# Mutating a nanobody against a NIPSNAP domain protein

The target is a NIPSNAP domain-containing protein from Actinomycetes. Its site spans helices, strands and nearby loops, mixing charged and hydrophobic side chains.

Target sequence: MPRTTQLRTYTIREGLLDEWAGKWRDLVVPLRLELGFEIGGAWLDRERSQFIWLISYEGEDTFEEANERYWASPKREALGLDPAEYLVGRDVRVVDPVQ

Starting nanobody: AVQLQASGGGFVQPGGSLRLSCAASGFTFSSYSMNWFRQAPGKEREFVSEIWGGGDVTFYADSVKGRFTISRDNSKNTVYLQMNSLRAEDTATYYCAKGYFDQNRYKDYTYWGQGTQVTVSS

Predicted complex (target, then binder):
């Protein structure tokens, strides 16, 4: 299946931006990599309390099918990380590279 | 298996109110967002409202803001849609759907329940 890249912008509850970034790095990233996702970068916009990152997937199936496996994974549930405790908004866009 | 059953629809006069319910089973309810969509005959299914697992983050389509309120009771695995100031344009089959926090809310890949008919007639 073709490579899919998403640009994700999460708005994080005031005061929790660094805590979210730490949990994302320590808990989310290793599992995403184990499941075949690639992380293209991550950034903080401190003025807007936003966490911005790129995630990609290319495999025998679609990004959406892989993402459903991530959420259904017992390892994901075992992380004990509920995004609703941190996120108050999200914007997810599929993006293409500049040639 | 994920099961979603929407109920509470009916006939109501313009300006009236209805409360829809959607009972969920087969997944850890509080870990997922829940959504309401609606579809009128001959029209595309459209987003109505979304509520995140904690219950305090909500989103609404512009056409329903100020009139509809989404809520959830995680102890009953149930999501609700309180519909006030109903208009003829709200006539549709209403569906609840399970979502993921990182899901695009315009996607058609969420699990859907059987819909419940809302008819607003003069």

Numbering is sequential along each chain, not by an antibody scheme. The nanobody meets the site mainly through CDR2 and CDR3. Every structure and binding effect here comes from computation, not experiment.

## 1. Ser31Arg, Phe101Val, Arg105Lys

Ser31Arg, Phe101Val and Arg105Lys give a predicted affinity gain over the start. In CDR3, the smaller Val101 loses target Ala84 but keeps contact with target Trp71 and Pro83 and the backbone hydrogen bond to Arg90, so the ring seems dispensable. CDR1's Arg31 grazes target Glu77, Gly80 and Asp82, while binder position 105 loses a faint contact with target Arg90, possibly easing repulsion. No mutation can be credited alone, and all three enter the running best.

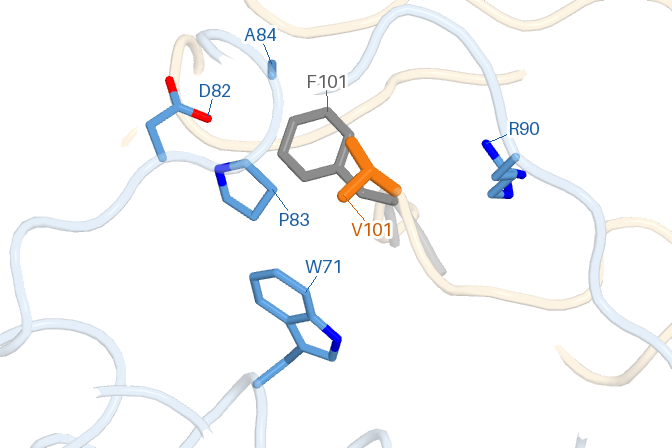
Phe101Val, with the old side chain gray and the new one orange, beside target Trp71, Pro83, Ala84 and Arg90 in blue. Only one of the repeated predictions is pictured each time, with dashes for its possible hydrogen bonds; the text follows the consensus of the predictions, so the two can differ.

## 2. Val101Trp, Asp102Leu

Val101Trp with Asp102Leu is predicted to leave the nanobody much less able to bind. CDR3's Asp102 forms salt bridges with target Arg8 and Arg32 and hydrogen bonds with target Asn67 and Trp71. Leucine can make none of these, and tryptophan may crowd valine's space. This is inference, since the mutant cannot be placed reliably.

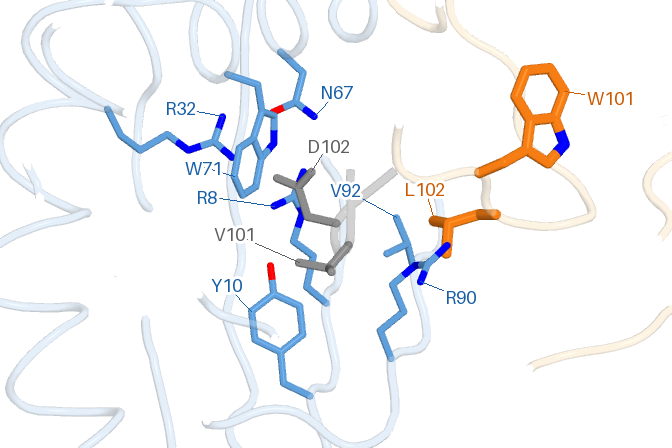
Val101Trp and Asp102Leu, overlaid on the earlier pose, with target Arg8, Arg32 and Trp71.

## 3. Arg31Ala, Lys105Asn

Compared with the running best, Arg31Ala and Lys105Asn produce tighter modelled binding. The new residues only brush target Trp71 and Arg90, respectively, but the nanobody shifts. Its Lys98 gains a salt bridge to target Glu68, its Tyr100 a backbone hydrogen bond to target Arg90, and its Gln103 a hydrogen bond to target Gln6. These plausibly outweigh the lost bond from binder Thr110 to target Glu68. Both mutations carry forward.

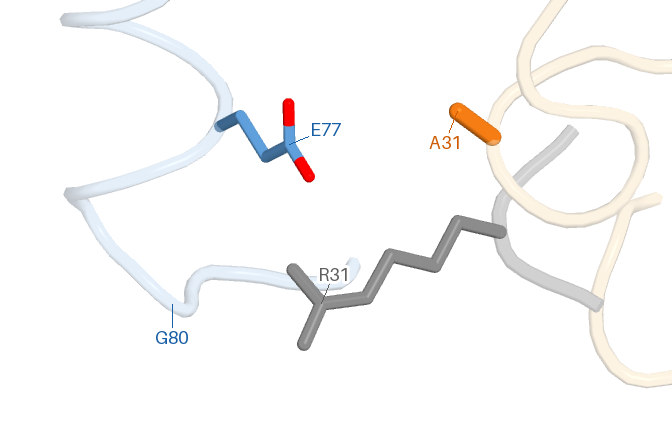
Arg31Ala with target Glu77 and Gly80.

## 4. Glu50Tyr, Val57Trp

Computed binding after Glu50Tyr and Val57Trp is far weaker. CDR2's Glu50 pairs with target Arg90, a salt bridge that neutral tyrosine cannot form. Binder Val57 lightly meets target Arg13, Ala84, Leu87 and Val88, where tryptophan may be too large. The mutant's own contacts are uncertain.

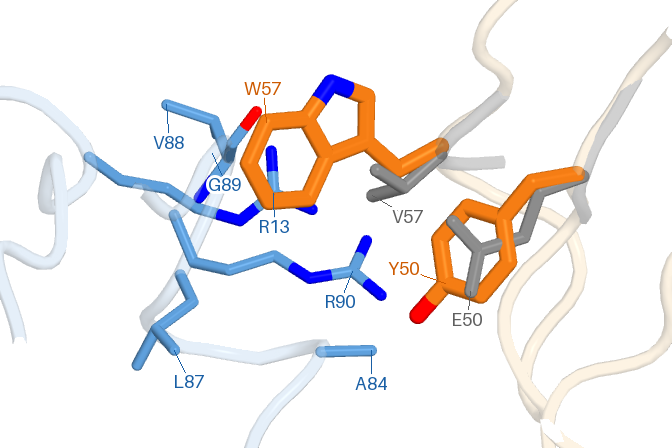
Glu50Tyr and Val57Trp, overlaid on the earlier pose, with target Arg13, Val88 and Arg90.

## 5. Asp102Tyr, Tyr109Phe

Asp102Tyr with Tyr109Phe appears to impair predicted binding severely. No dependable pose emerges, but the mutant lacks the charge facing target Arg8 and Arg32. Binder Tyr109, which rests against target Glu64, loses only a hydroxyl, making the aspartate's loss the likelier cause.

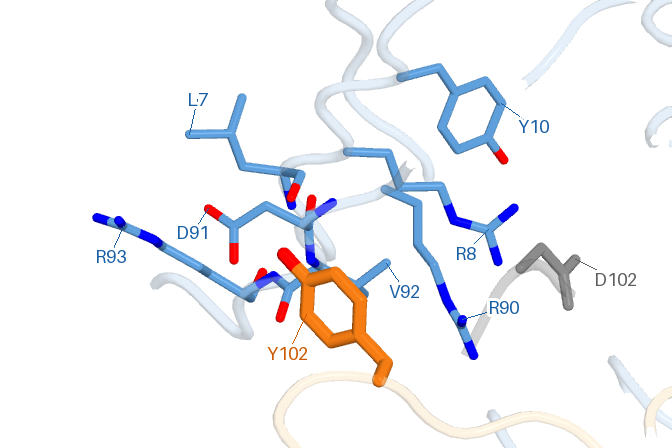
Asp102Tyr, overlaid on the earlier pose, with target Arg8, Tyr10 and Arg90.

## 6. Val57Ile, Gln103Tyr

Predicted affinity for the Val57Ile, Gln103Tyr mutant drops sharply. Binder Gln103 hydrogen bonds to target Gln6 and has a backbone bond to target Arg90. Isoleucine is a small change at a light contact, so suspicion falls on the ring replacing a flexible amide, though there is no trustworthy structure to check.

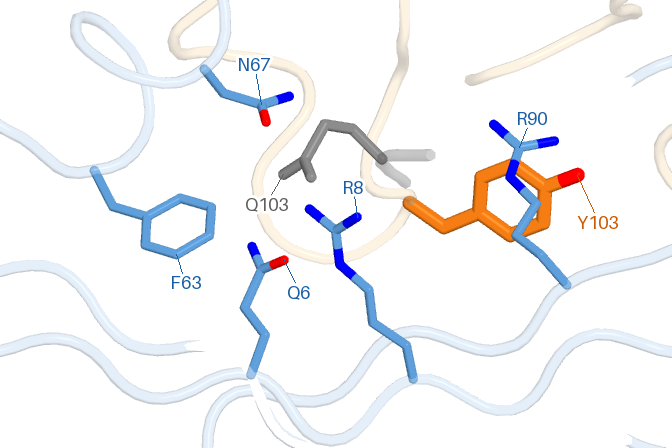
Gln103Tyr, overlaid on the earlier pose, with target Gln6, Phe63 and Asn67.

## 7. Tyr100Asp, Gln103Trp

Tyr100Asp and Gln103Trp bring a large predicted affinity loss. Binder Tyr100 lies against target Trp71 and Glu68, hydrogen bonding to the latter. The new pose is unresolved, but aspartate would face a like charge, and tryptophan may not fit beside target Gln6.

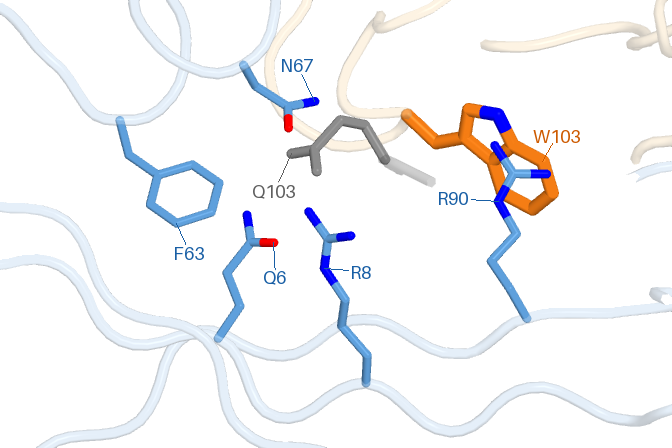
Gln103Trp, overlaid on the earlier pose, with target Gln6, Arg8 and Phe63.

## 8. Asn104Pro, Tyr106Gly

The Asn104Pro, Tyr106Gly mutant is expected to be far less able to bind. Binder Asn104 sits against target Val92 and hydrogen bonds to its backbone, while binder Tyr106 has no stable partner on the target. Proline has no hydrogen to donate and glycine may loosen CDR3, although the mutant's placement is too uncertain to confirm either effect.

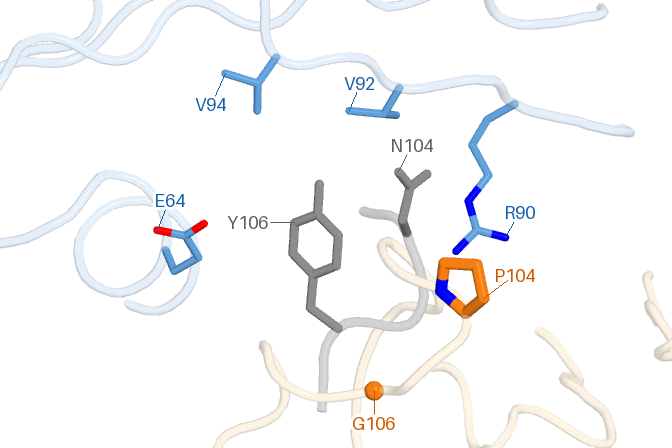
Asn104Pro and Tyr106Gly, overlaid on the earlier pose, with target Glu64 and Val92.

## 9. Gln103Phe, Tyr106Ala

Against the running best, Gln103Phe and Tyr106Ala produce much looser predicted binding. Binder Phe103 keeps the backbone bond to target Arg90 but loses the hydrogen bond to target Gln6, suggesting that the amide matters. Binder position 106 still makes no lasting contact, while nearby Tyr109 comes away from target Glu64.

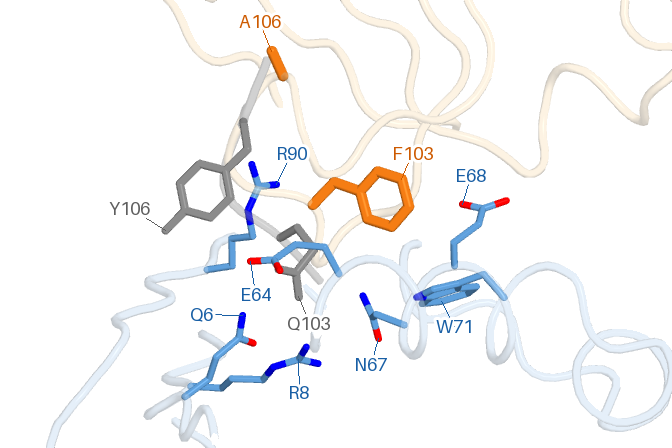
Gln103Phe and Tyr106Ala with target Gln6, Glu64 and Arg90.

## 10. Val57Glu, Gln103Tyr

Modelled binding after Val57Glu and Gln103Tyr is much weaker. Glutamate would bring charge near target Leu87 and Val88, though also near Arg13, and the pose is unsettled. Tyrosine at binder position 103 now fares badly alongside two very different residues at 57, which points to the shared mutation.

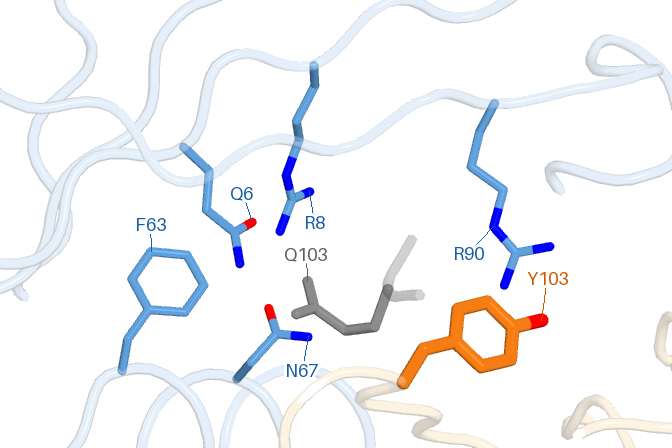
Gln103Tyr, overlaid on the earlier pose, with target Gln6, Asn67 and Arg90.

## 11. Tyr100Ala, Asp102Trp, Tyr106Ile

Tyr100Ala, Asp102Trp and Tyr106Ile appear to impair computed binding greatly. Alanine removes the ring lying against target Glu68 and Trp71, and tryptophan removes the charge paired with target Arg8 and Arg32. Either might suffice, and without a credible pose the role of binder Ile106 is also unclear.

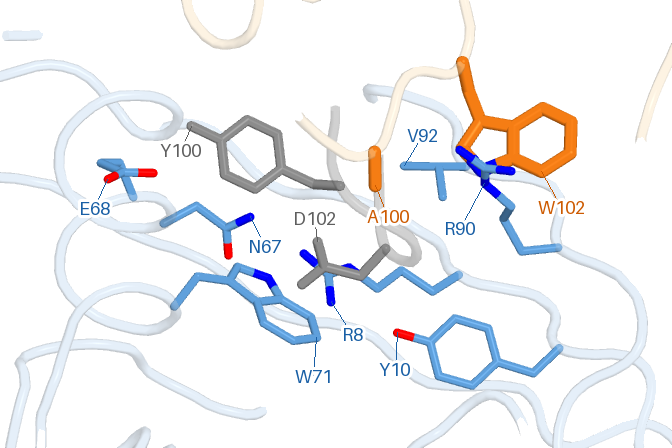
Tyr100Ala and Asp102Trp, overlaid on the earlier pose, with target Arg8, Glu68 and Trp71.

## 12. Trp52Phe, Gln103Phe

Predicted affinity with Trp52Phe and Gln103Phe falls steeply. CDR2's Trp52 covers target Ala84, Leu87, Gly89 and Arg90, and a smaller ring would probably cover less. However, the mutant has no reliable placement, and Gln103Phe already accompanies a large loss in mutant 9, so the cost of Trp52Phe alone is unknown.

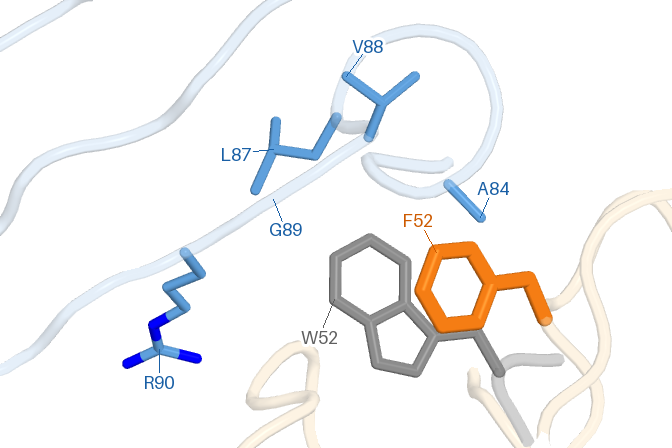
Trp52Phe with target Ala84, Leu87, Gly89 and Arg90.

## 13. Val101Lys, Asp102Ile

Val101Lys and Asp102Ile give a heavy loss in predicted affinity. Lysine would put a charge where valine meets target Trp71 and Pro83, while isoleucine cannot form aspartate's salt bridges. The geometry is uncertain, but a more positive loop probably suits the neighbouring target arginines poorly.

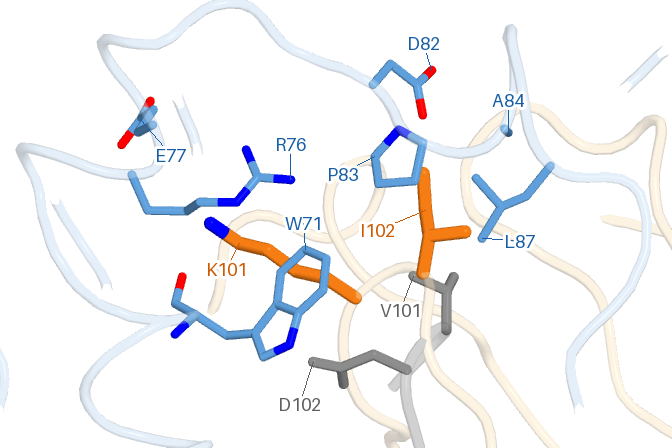
Val101Lys and Asp102Ile, overlaid on the earlier pose, with target Trp71, Arg76 and Pro83.

## 14. Tyr100Arg, Asp102Ile

Tyr100Arg with Asp102Ile is predicted to leave binding far poorer. Arginine could in principle pair with target Glu68, but no convincing pose supports that. Any such benefit seems too small to offset losing the binder's tyrosine ring and aspartate.

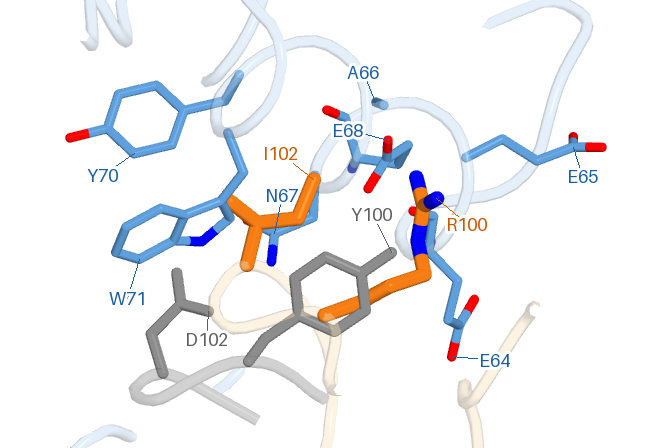
Tyr100Arg and Asp102Ile, overlaid on the earlier pose, with target Asn67, Glu68 and Trp71.

## 15. Asn105Pro, Tyr106Ala

Relative to the running best, Asn105Pro and Tyr106Ala produce tighter predicted binding. Binder position 105 still skims target Arg90, and 106 remains without a steady contact. Binder Val57 settles against target Val88, but binder Lys98 loses its salt bridge and Val101 its packing with target Trp71 and Pro83. The contacts do not explain the gain, though proline may stiffen CDR3 in a useful shape.

Both mutations carry forward. Since Tyr106Ala is tolerated here, Gln103Phe looks the likelier problem in mutant 9.

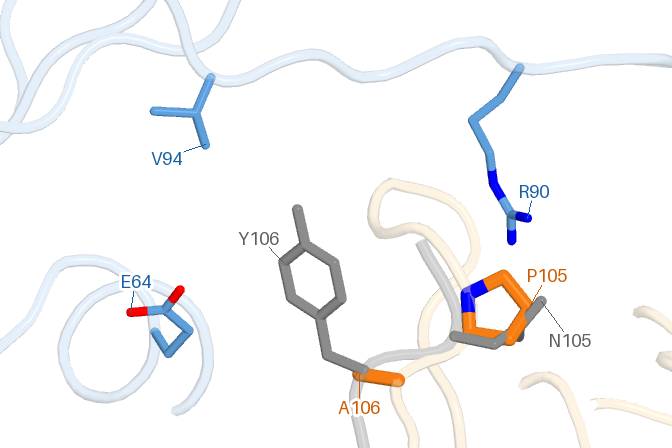
Asn105Pro and Tyr106Ala with target Glu64, Arg90 and Val94.

## 16. Phe59Arg, Asp102Tyr, Asn104Asp

Expected binding after Phe59Arg, Asp102Tyr and Asn104Asp is much weaker. Binder Phe59 only grazes target Val88 and Gly89. The mutant's pose is doubtful, but it loses the charge at 102 and the amide that bonds to the backbone of target Val92. An aspartate two positions along apparently does not compensate.

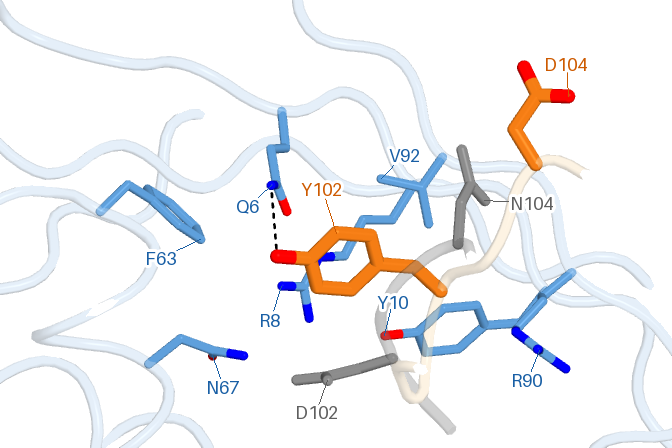
Asp102Tyr and Asn104Asp with target Arg8, Asn67 and Val92.

## 17. Glu50Thr, Asn104Lys

Glu50Thr with Asn104Lys appears to impair modelled binding severely. Threonine cannot keep the salt bridge to target Arg90, and lysine brings a long, positive side chain near that arginine in place of the amide bonded to target Val92. With no firm pose, either mutation could be responsible.

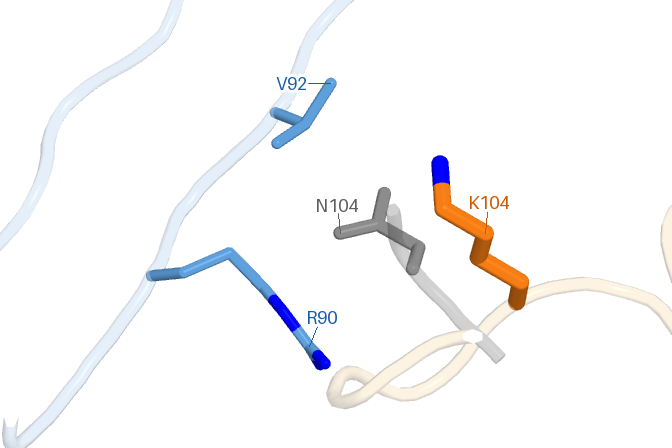
Asn104Lys, overlaid on the earlier pose, with target Arg90 and Val92.

## What this target wants from a binder

The best design is mutant 15, predicted to bind far better than the start, with moderate confidence in its interface. It carries Ser31Ala, Phe101Val, Arg105Pro and Tyr106Ala.

Final sequence: AVQLQASGGGFVQPGGSLRLSCAASGFTFSAYSMNWFRQAPGKEREFVSEIWGGGDVTFYADSVKGRFTISRDNSKNTVYLQMNSLRAEDTATYYCAKGYVDQNPAKDYTYWGQGTQVTVSS

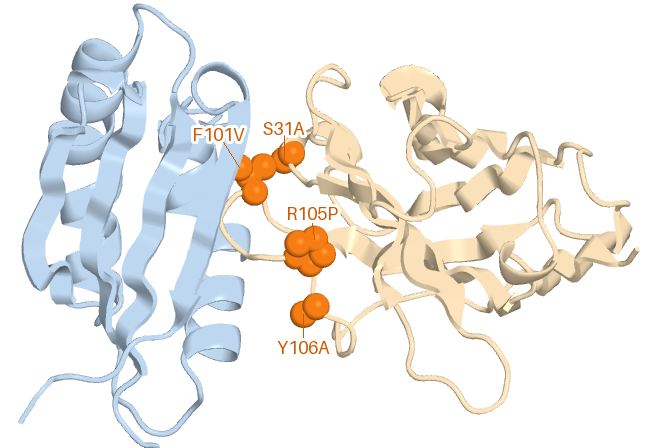
The final complex, with the target pale blue, the binder pale orange and side chains that differ from the start as orange spheres.

The predictions favor a CDR3 built around Asp102, whose small, charged side chain engages target Arg8, Arg32, Asn67 and Trp71. Beside it they favor binder Tyr100 against target Glu68 and Trp71, and amides at binder positions 103 and 104 to bond with target Gln6 and the Val92 backbone. Binder residues 100, 101 and 103 also hold target Arg90 through backbone hydrogen bonds.

In CDR2, the modelled interface pairs Glu50 with target Arg90 and lays the broad Trp52 ring across target Leu87 to Arg90. Binder Asp56 pairs with target Arg13 but is never varied.

Every mutant combines mutations, so these preferences are inferences, best supported at binder positions 102 and 103. The predictions argue against hydrophobic or aromatic residues at 102, aromatic rings at 103, and removing the acids that face the target's arginines. They favor keeping that polar core while adjusting its surroundings, with compact side chains at binder positions 31, 101, 105 and 106.